# Redesigning a minibinder against xanthine phosphoribosyltransferase 1

The target is xanthine phosphoribosyltransferase 1 from *Clostridium botulinum*.

Target sequence: MEKLQNRILQEGHALSETVLKVDSFLNHQVDPDLMYEIGTYFKNYFKEHKITKVFTIESSGIAPAVMTAMQMNLPMVILKKQASKILNGDVYQTTVHSFTKGLDYELTLSKKYIAKEDNILIIDDFLANGEAALGAARLVKEAGAKVAGMGIVIEKSFQPGRKMLEDKGYDVYSLARIAKLQKGLIEFVK

Starting binder: SEERLKEIERELRELLKEMFQLIGEFIEKNEELREELEEAMRDPKSSEKEIRFHKFLIAEEAEDFENRLYYAMEEIREKMREREREREALQ

Here is the predicted structure of the unmutated complex.
Amino acid sequence: MEKLQNRILQEGHALSETVLKVDSFLNHQVDPDLMYEIGTYFKNYFKEHKITKVFTIESSGIAPAVMTAMQMNLPMVILKKQASKILNGDVYQTTVHSFTKGLDYELTLSKKYIAKEDNILIIDDFLANGEAALGAARLVKEAGAKVAGMGIVIEKSFQPGRKMLEDKGYDVYSLARIAKLQKGLIEFVK
Amino acid sequence: SEERLKEIERELRELLKEMFQLIGEFIEKNEELREELEEAMRDPKSSEKEIRFHKFLIAEEAEDFENRLYYAMEEIREKMREREREREALQ
């Protein structure tokens, strides 16, 4: 998606070899026109995948996921980050490690929002190490449902997440694929 | 009519702006509340009651956001249906 790549070059801040900030248009100040186009790209790619629901992880993945779900006329479910396990709740949970925070959290899905007949599109804003996306996929499998694919706004292709997801057979579609980051430098995959 | 379609699209853009502003505000607020929880969890002086209160605040904010998001989404879905009906009428 050329418009997204241009926006990343214009307004993104590469702070290190692993950190890209996009707060001005994706994470904090959400650009509605750009987000509408992002949803259209995901809709067009996934329209033949027979998707029944869109899943995303709170909080920054909500904007692209809601836009995709609305354009596809599908319900959306927000997976929750819990600090601890819920022992007596009617939920699926899996432990996910946050490399950014160096902490574990319990990714949580209420059992009432998924059935074994569901075919799930997972939408997220970033793909780096793949722990969050893998965690979401584990919850879908635990419910006996299927992962139809994964839509990623910004992929750090130099990190292991892409390969880990593909090795498990997931269809990963990313709108901007970053080959390299350095302070002040952003290079896209060609 | 073409004029009606343009007005629908203008209204849709405004509704989308409002929804994405709501989402952006939630992202920021959720990050702030989670930082407060993390700080409380690192502090050995924090009581279990204080930790539960921080978790409660995060849950309450998320519930309020989800309710507001639901109504924003319903309004946008209706406007998108209105746009589709107008597009079909022009075909």

Nothing here is measured in a lab: every structure and outcome is a computed prediction.

## Mutant 1

The replacements are M19Q and I27L in binder helix 1, and F65R and E66K in helix 2. M19 lies against target V66 and M70, I27 against target S59 and S60, and F65 against target I62. E66 forms a salt bridge with target K80.

Together they greatly weaken predicted binding, so the parent sequence stays. With no reliable pose, contacts cannot tell us why, though a lysine at 66 would plausibly repel target K80.

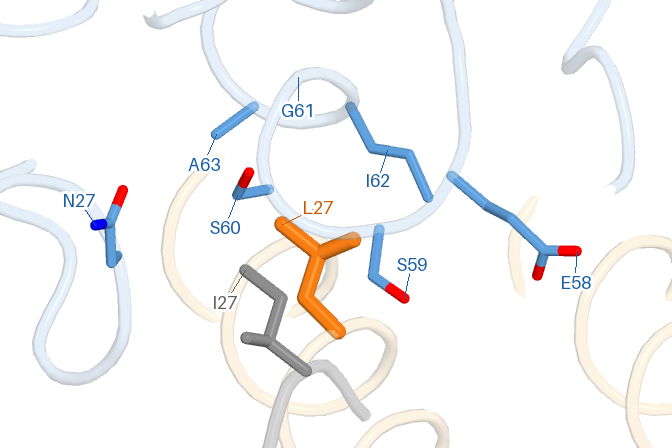
I27L overlaid on the earlier design's pose near target S59 and S60, with the old side chain gray, the new one orange and target residues blue. Each close-up shows one of several predicted models, with close polar atoms joined by dashes; only those that persist from model to model count as bonds in the text.

## Mutant 2

This one combines E7R, I27N and D64A. Of the old residues, only I27 has steady contacts, with target S59 and S60.

The mutant is predicted to bind better and becomes the parent sequence. Binder N27 hydrogen-bonds to target S59 and the backbone of target N27, while R7 and A64 stay off the interface. An amide should suit this polar loop, but the three replacements share the credit.

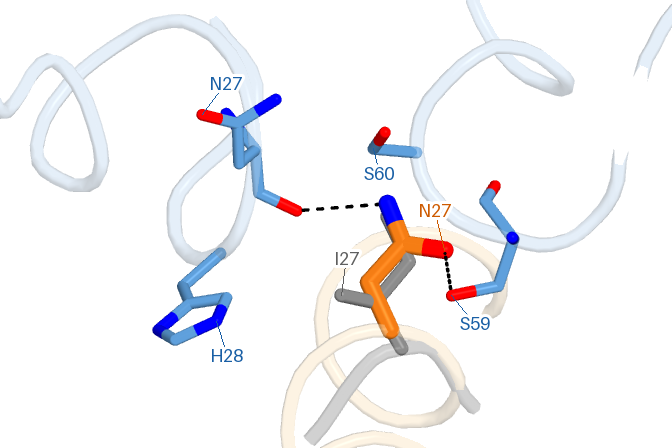
I27N beside target N27, H28, S59 and S60.

## Mutant 3

Here we have M19N, I23F and E66Q. M19 covers target V66 and M70, I23 in helix 1 sits on target I62 and A63, and E66 pairs with target K80.

Predicted affinity is sharply down, so none is kept. N19 has no steady partner, F23 shifts to target A63 and V66, and Q66 holds target K80 by a hydrogen bond instead of a salt bridge. Binder N27 also loses its bond to target S59. Extra bulk at 23 and the missing charge at 66 are both suspects.

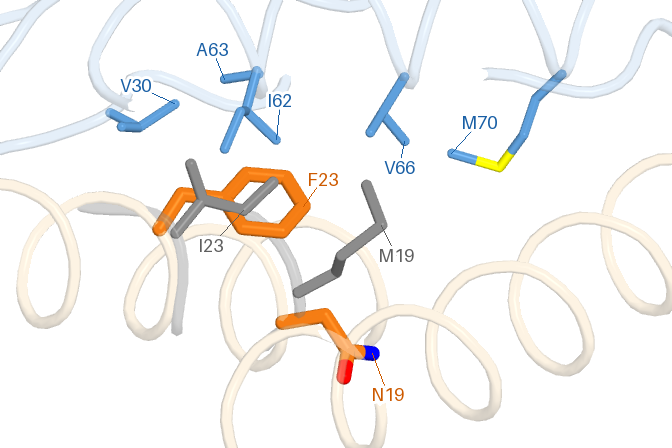
I23F and M19N near target I62, A63, V66 and M70.

## Mutant 4

The replacements are R13Y, I23M, F65L and L69Q. R13 forms a salt bridge with target D33, I23 contacts target I62 and A63, and F65 also meets target I62. L69 grazes target I62, M76 and I78.

Modelled binding moves far below the parent sequence, which stays. No dependable pose emerges. Three of these replacements surround target I62, so disturbed hydrophobic packing there is a reasonable guess.

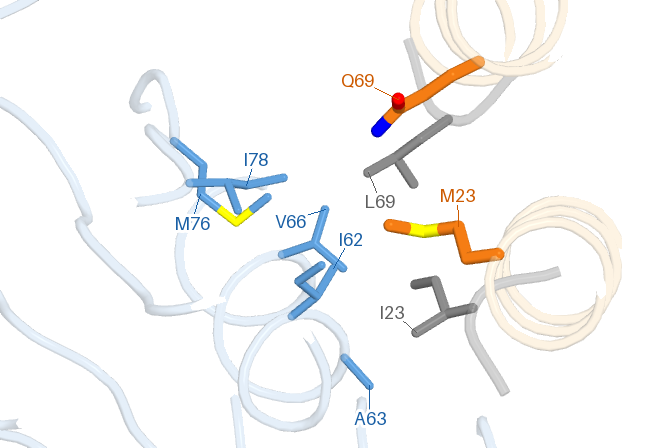
I23M and L69Q around target I62, A63, M76 and I78.

## Mutant 5

M19L, F26Y and N27I all fall in helix 1. M19 touches target V66 and M70, F26 rests on target S59, and binder N27 hydrogen-bonds to that serine's loop and target N27.

The interface is predicted to bind about the same, and the parent sequence is retained. L19 keeps methionine's partners. Y26 hydrogen-bonds to target E58 and contacts target I62, while I27 only leans on target S59. The new hydrogen bond may offset the lost ones.

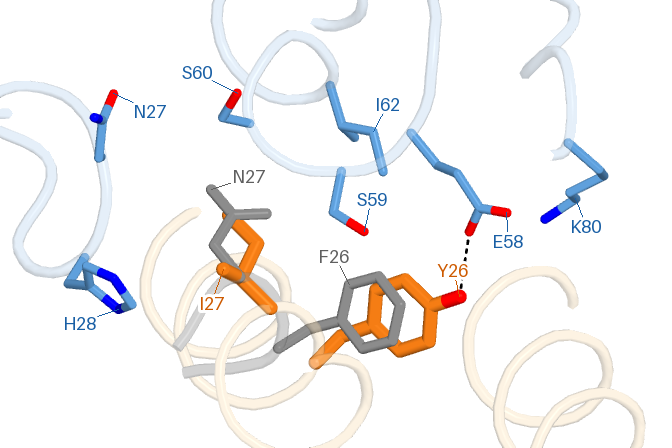
N27I and F26Y near target N27, E58, S59 and I62.

## Mutant 6

This mutant carries N27L, R42Y, F65V and R77M. Binder N27 bonds to target N27 and S59, R42 brushes target L103, and F65 touches target I62. R77, in helix 2, lies on target M70 and hydrogen-bonds to the backbone of target L74.

The set leaves predicted binding roughly unchanged and is not adopted. L27 rests on target N27, S59 and S60, Y42 remains marginal, V65 has no steady contact, and M77 meets target M70 and N73. Packing apparently can replace hydrogen bonds at 27 and 77, and the ring at 65 looks dispensable.

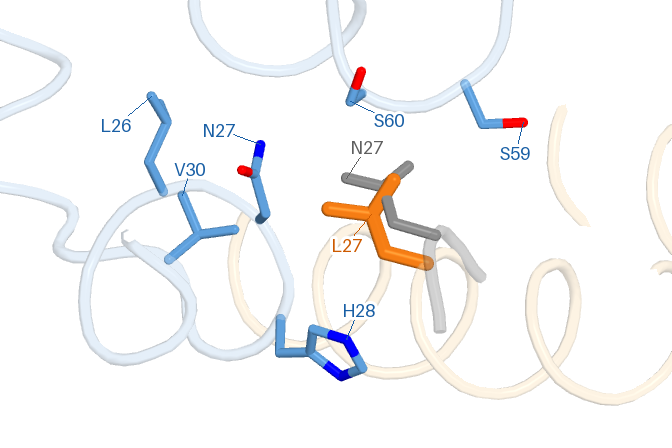
N27L beside target N27, S59 and S60.

## Mutant 7

The replacements are L16Q, E35D, M73W and M80F. In helix 1, L16 contacts target Y36 and M67, and E35 pairs with target K101. In helix 2, M73 covers target V66 and M70, and M80 skims target Y36, M67 and M70.

This one is predicted to bind worse and is dropped. Q16 loses target Y36, D35 keeps its salt bridge, and F80 touches target M70. W73 additionally reaches target A69 and M76, but binder R77 loses its backbone bond. A polar 16 on a greasy patch, or crowding by tryptophan, could be responsible.

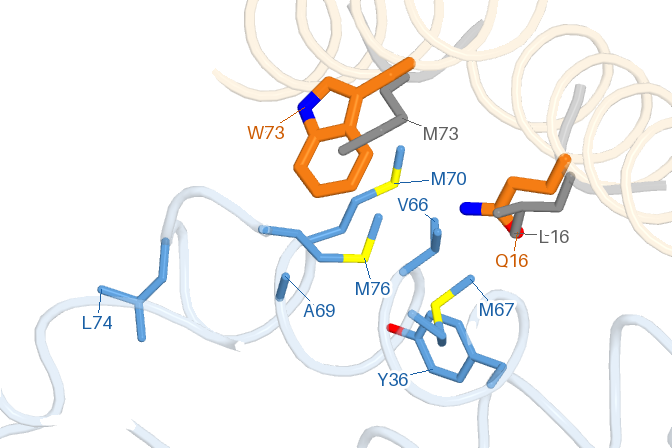
M73W and L16Q near target Y36, V66, M67 and M70.

## Mutant 8

I23F comes with E28L, R77L and M80Y. I23 sits on target I62 and A63, and E28 on target H28. R77 engages target M70 and L74, and M80 is at the edge of target M70.

Predicted affinity is far lower, and the parent sequence stands. There is no trustworthy pose to inspect. I23F also appears in mutant 3, hinting that a ring fits poorly over this part of the target helix.

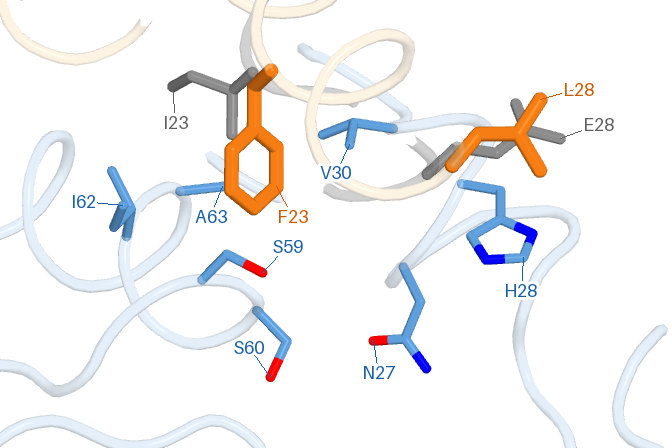
I23F and E28L near target H28, I62 and A63.

## Mutant 9

This combines L16Q, F20L, E66K and R77L. L16 touches target Y36 and M67, and F20, in helix 1, nestles among target V30, P32, M35, A63 and M67. E66 pairs with target K80, and R77 holds target M70 and L74.

Modelled binding falls steeply, so all four are discarded. The pose is too uncertain to assign blame, although charge reversal opposite target K80 is again a candidate.

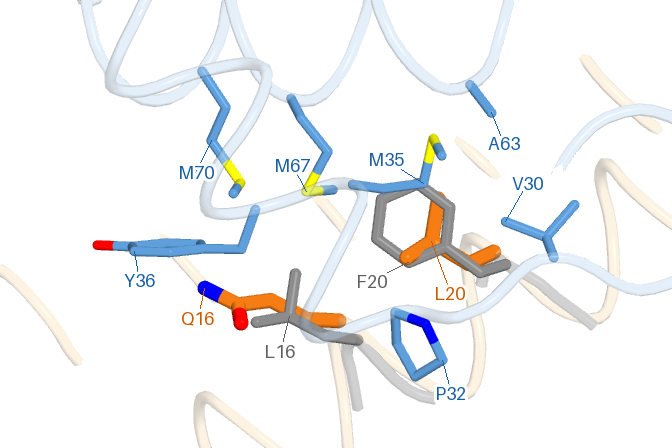
F20L and L16Q near target V30, P32, M35, Y36 and M67.

## Mutant 10

The replacements are R34Q, F65Q and R77W. R34, in helix 1, forms a salt bridge with target E58 and a hydrogen bond to the backbone of target K81. F65 contacts target I62, and R77 contacts target M70 and L74.

The interface is predicted to bind much worse, so nothing carries forward. Q34 only grazes target K101, Q65 has no steady partner, and W77 keeps just target M70. Since mutant 6 tolerates similar losses at 65 and 77, I suspect R34Q, though tryptophan's bulk may also matter.

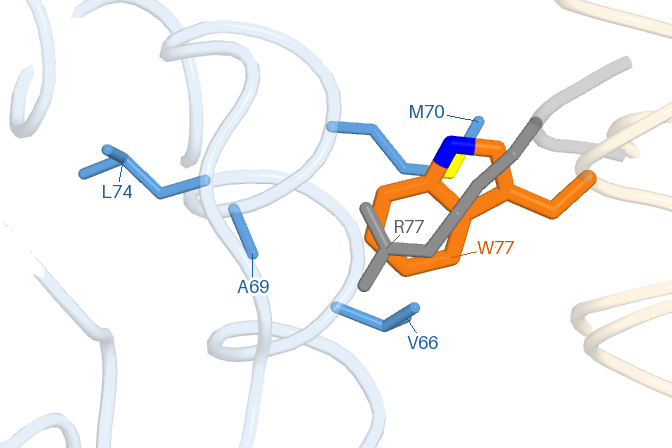
R77W near target M70 and L74, with the old binder overlaid on the new pose.

## Mutant 11

Here the set is F20Q, E28Y, E35Y and R77V. F20 fills the hydrophobic patch around target M35, E28 touches target H28, E35 pairs with target K101, and R77 engages target M70 and L74.

These weaken predicted binding severely and are set aside. Q20 loses target A63, Y28 stays on target H28, Y35 gives up the salt bridge, and V77 scarcely reaches target M70. Placing an amide among nonpolar side chains probably contributes.

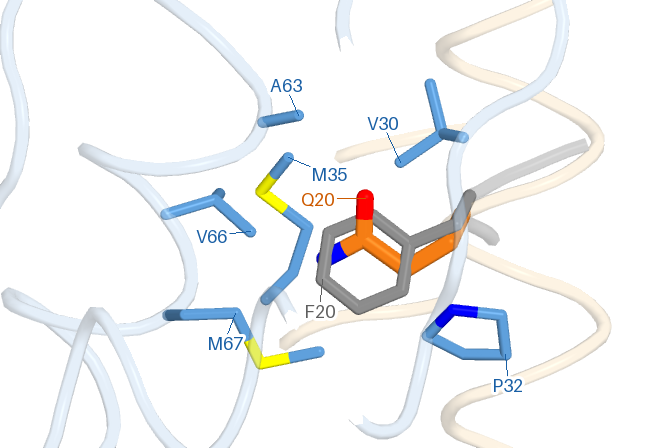
F20Q among target V30, P32, M35, A63 and M67.

## Mutant 12

This mutant has F26L, E38K and E66M. F26 rests on target S59. E38, in helix 1, contacts target L103 and forms a salt bridge with target K101, as E66 does with target K80.

It is predicted to bind far worse and is dropped. L26 keeps target S59, K38 makes only glancing contacts, and M66 lies on target I78. Both salt bridges vanish, along with the one from binder R34 to target E58, making lost charge pairing the likely cause.

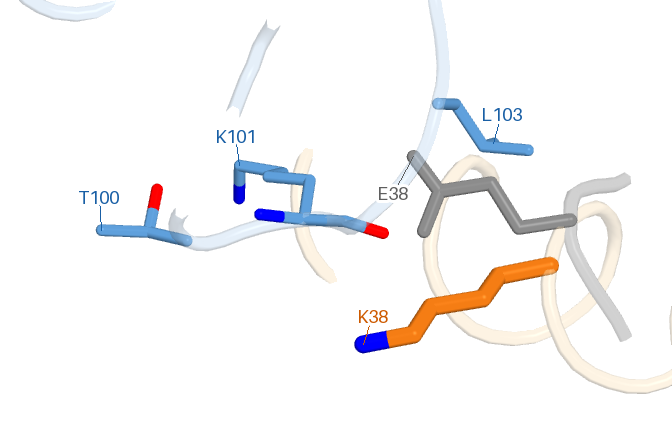
E38K beside target T100, K101 and L103.

## Mutant 13

The replacements are F26Y, E28K, A72R and E74P. F26 touches target S59 and E28 touches target H28, while A72 and E74 in helix 2 have no steady contacts.

Predicted affinity is up, and this becomes the parent sequence. Y26 adds a hydrogen bond to target E58, K28 stays on target H28, and R72 and P74 remain off the interface. Binder E66 gains target I78, and binder M80 gains target Q71. The tyrosine hydroxyl may help, now alongside the N27 that mutant 5 lacks. Contacts do not explain the proline's effect, if any.

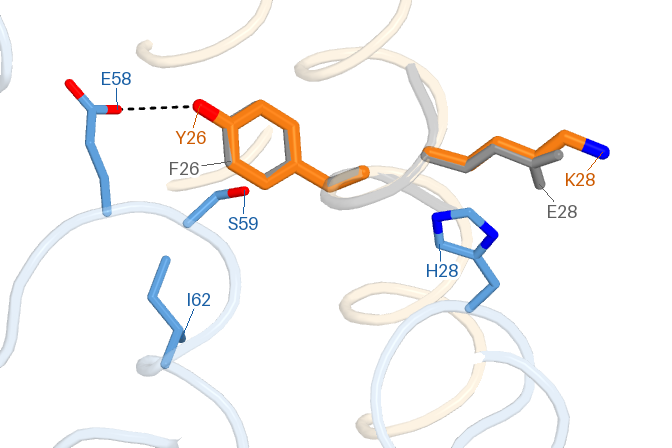
F26Y and E28K near target H28, E58 and S59.

## Mutant 14

F20N, E25F and K28E all lie in helix 1. F20 occupies the patch around target M35, E25 brushes target H28, and K28 rests against it.

Modelled binding moves down, so the parent sequence stays. N20 retains only target V30 and P32, while F25 and E28 behave much like their predecessors. A short, polar residue probably leaves the patch underfilled.

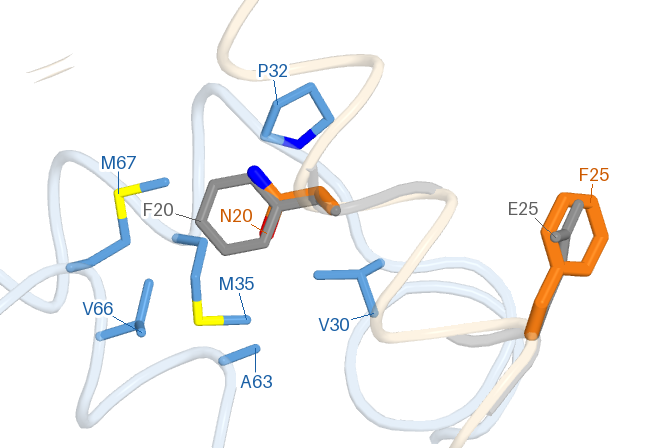
F20N and E25F, shown with target V30, P32, M35, A63 and M67.

## Mutant 15

This combines M19E, F20L, M73L and M80F. M19 and M73 both cover target V66 and M70, F20 sits in the target M35 patch, and M80 touches target M70 and Q71.

The interface is predicted to bind no differently, and the parent sequence is kept. E19 has no steady contact, L20 loses only target M67, L73 keeps target V66, and F80 adds target Y36. Leucine seems adequate at 20, and position 19 can evidently go polar here, perhaps helped by repacking around target Y36 and M70.

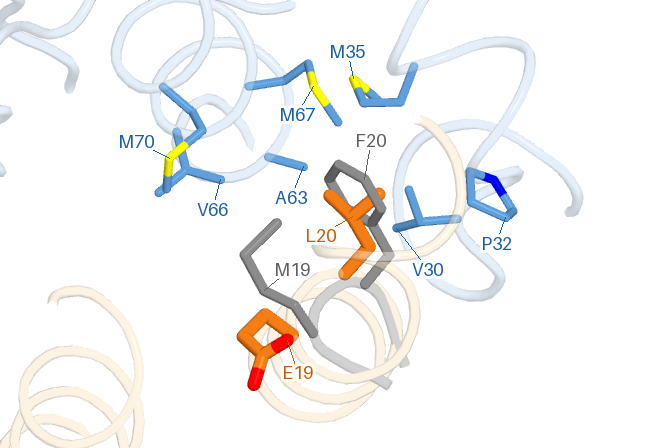
F20L and M19E near target M35, A63, V66, M67 and M70.

## What the target wants

The best predicted design is mutant 13, carrying E7R, F26Y, I27N, E28K, D64A, A72R and E74P relative to the start.

Final binder: SEERLKRIERELRELLKEMFQLIGEYNKKNEELREELEEAMRDPKSSEKEIRFHKFLIAEEAEAFENRLYYRMPEIREKMREREREREALQ

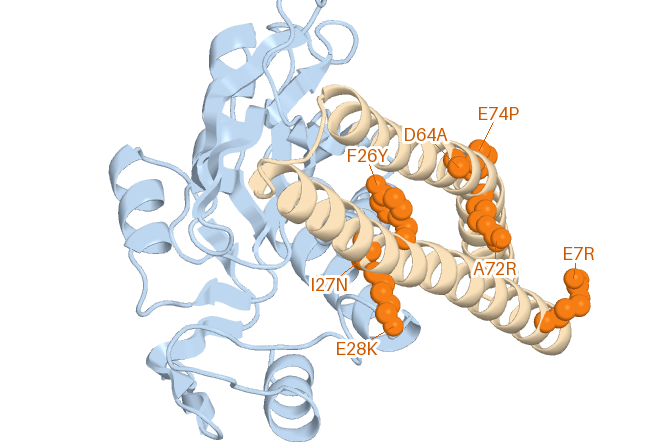
The final complex, with the target pale blue, the binder pale orange and changed side chains as orange spheres.

Because replacements always come in groups, these preferences are inferences. The predictions favor a hydrophobic center: binder L16 on target Y36 and M67, phenylalanine or leucine at 20 against target M35, I23 on target I62 and A63, and methionine or leucine at 73 on target V66.

Around it, they favor charge pairs: binder R34 with target E58, binder E38 with target K101, and binder E66 with target K80. Binder Y26 and N27 supply hydrogen bonds around target E58 and S59, although 27 also accepts aliphatic residues. Position 77 seems to prefer long, flexible arginine or methionine, while 19 and 65 tolerate some change.

The predictions argue against polar residues at 16 or 20, phenylalanine or methionine at 23, and giving up the charges at 34, 38 or 66.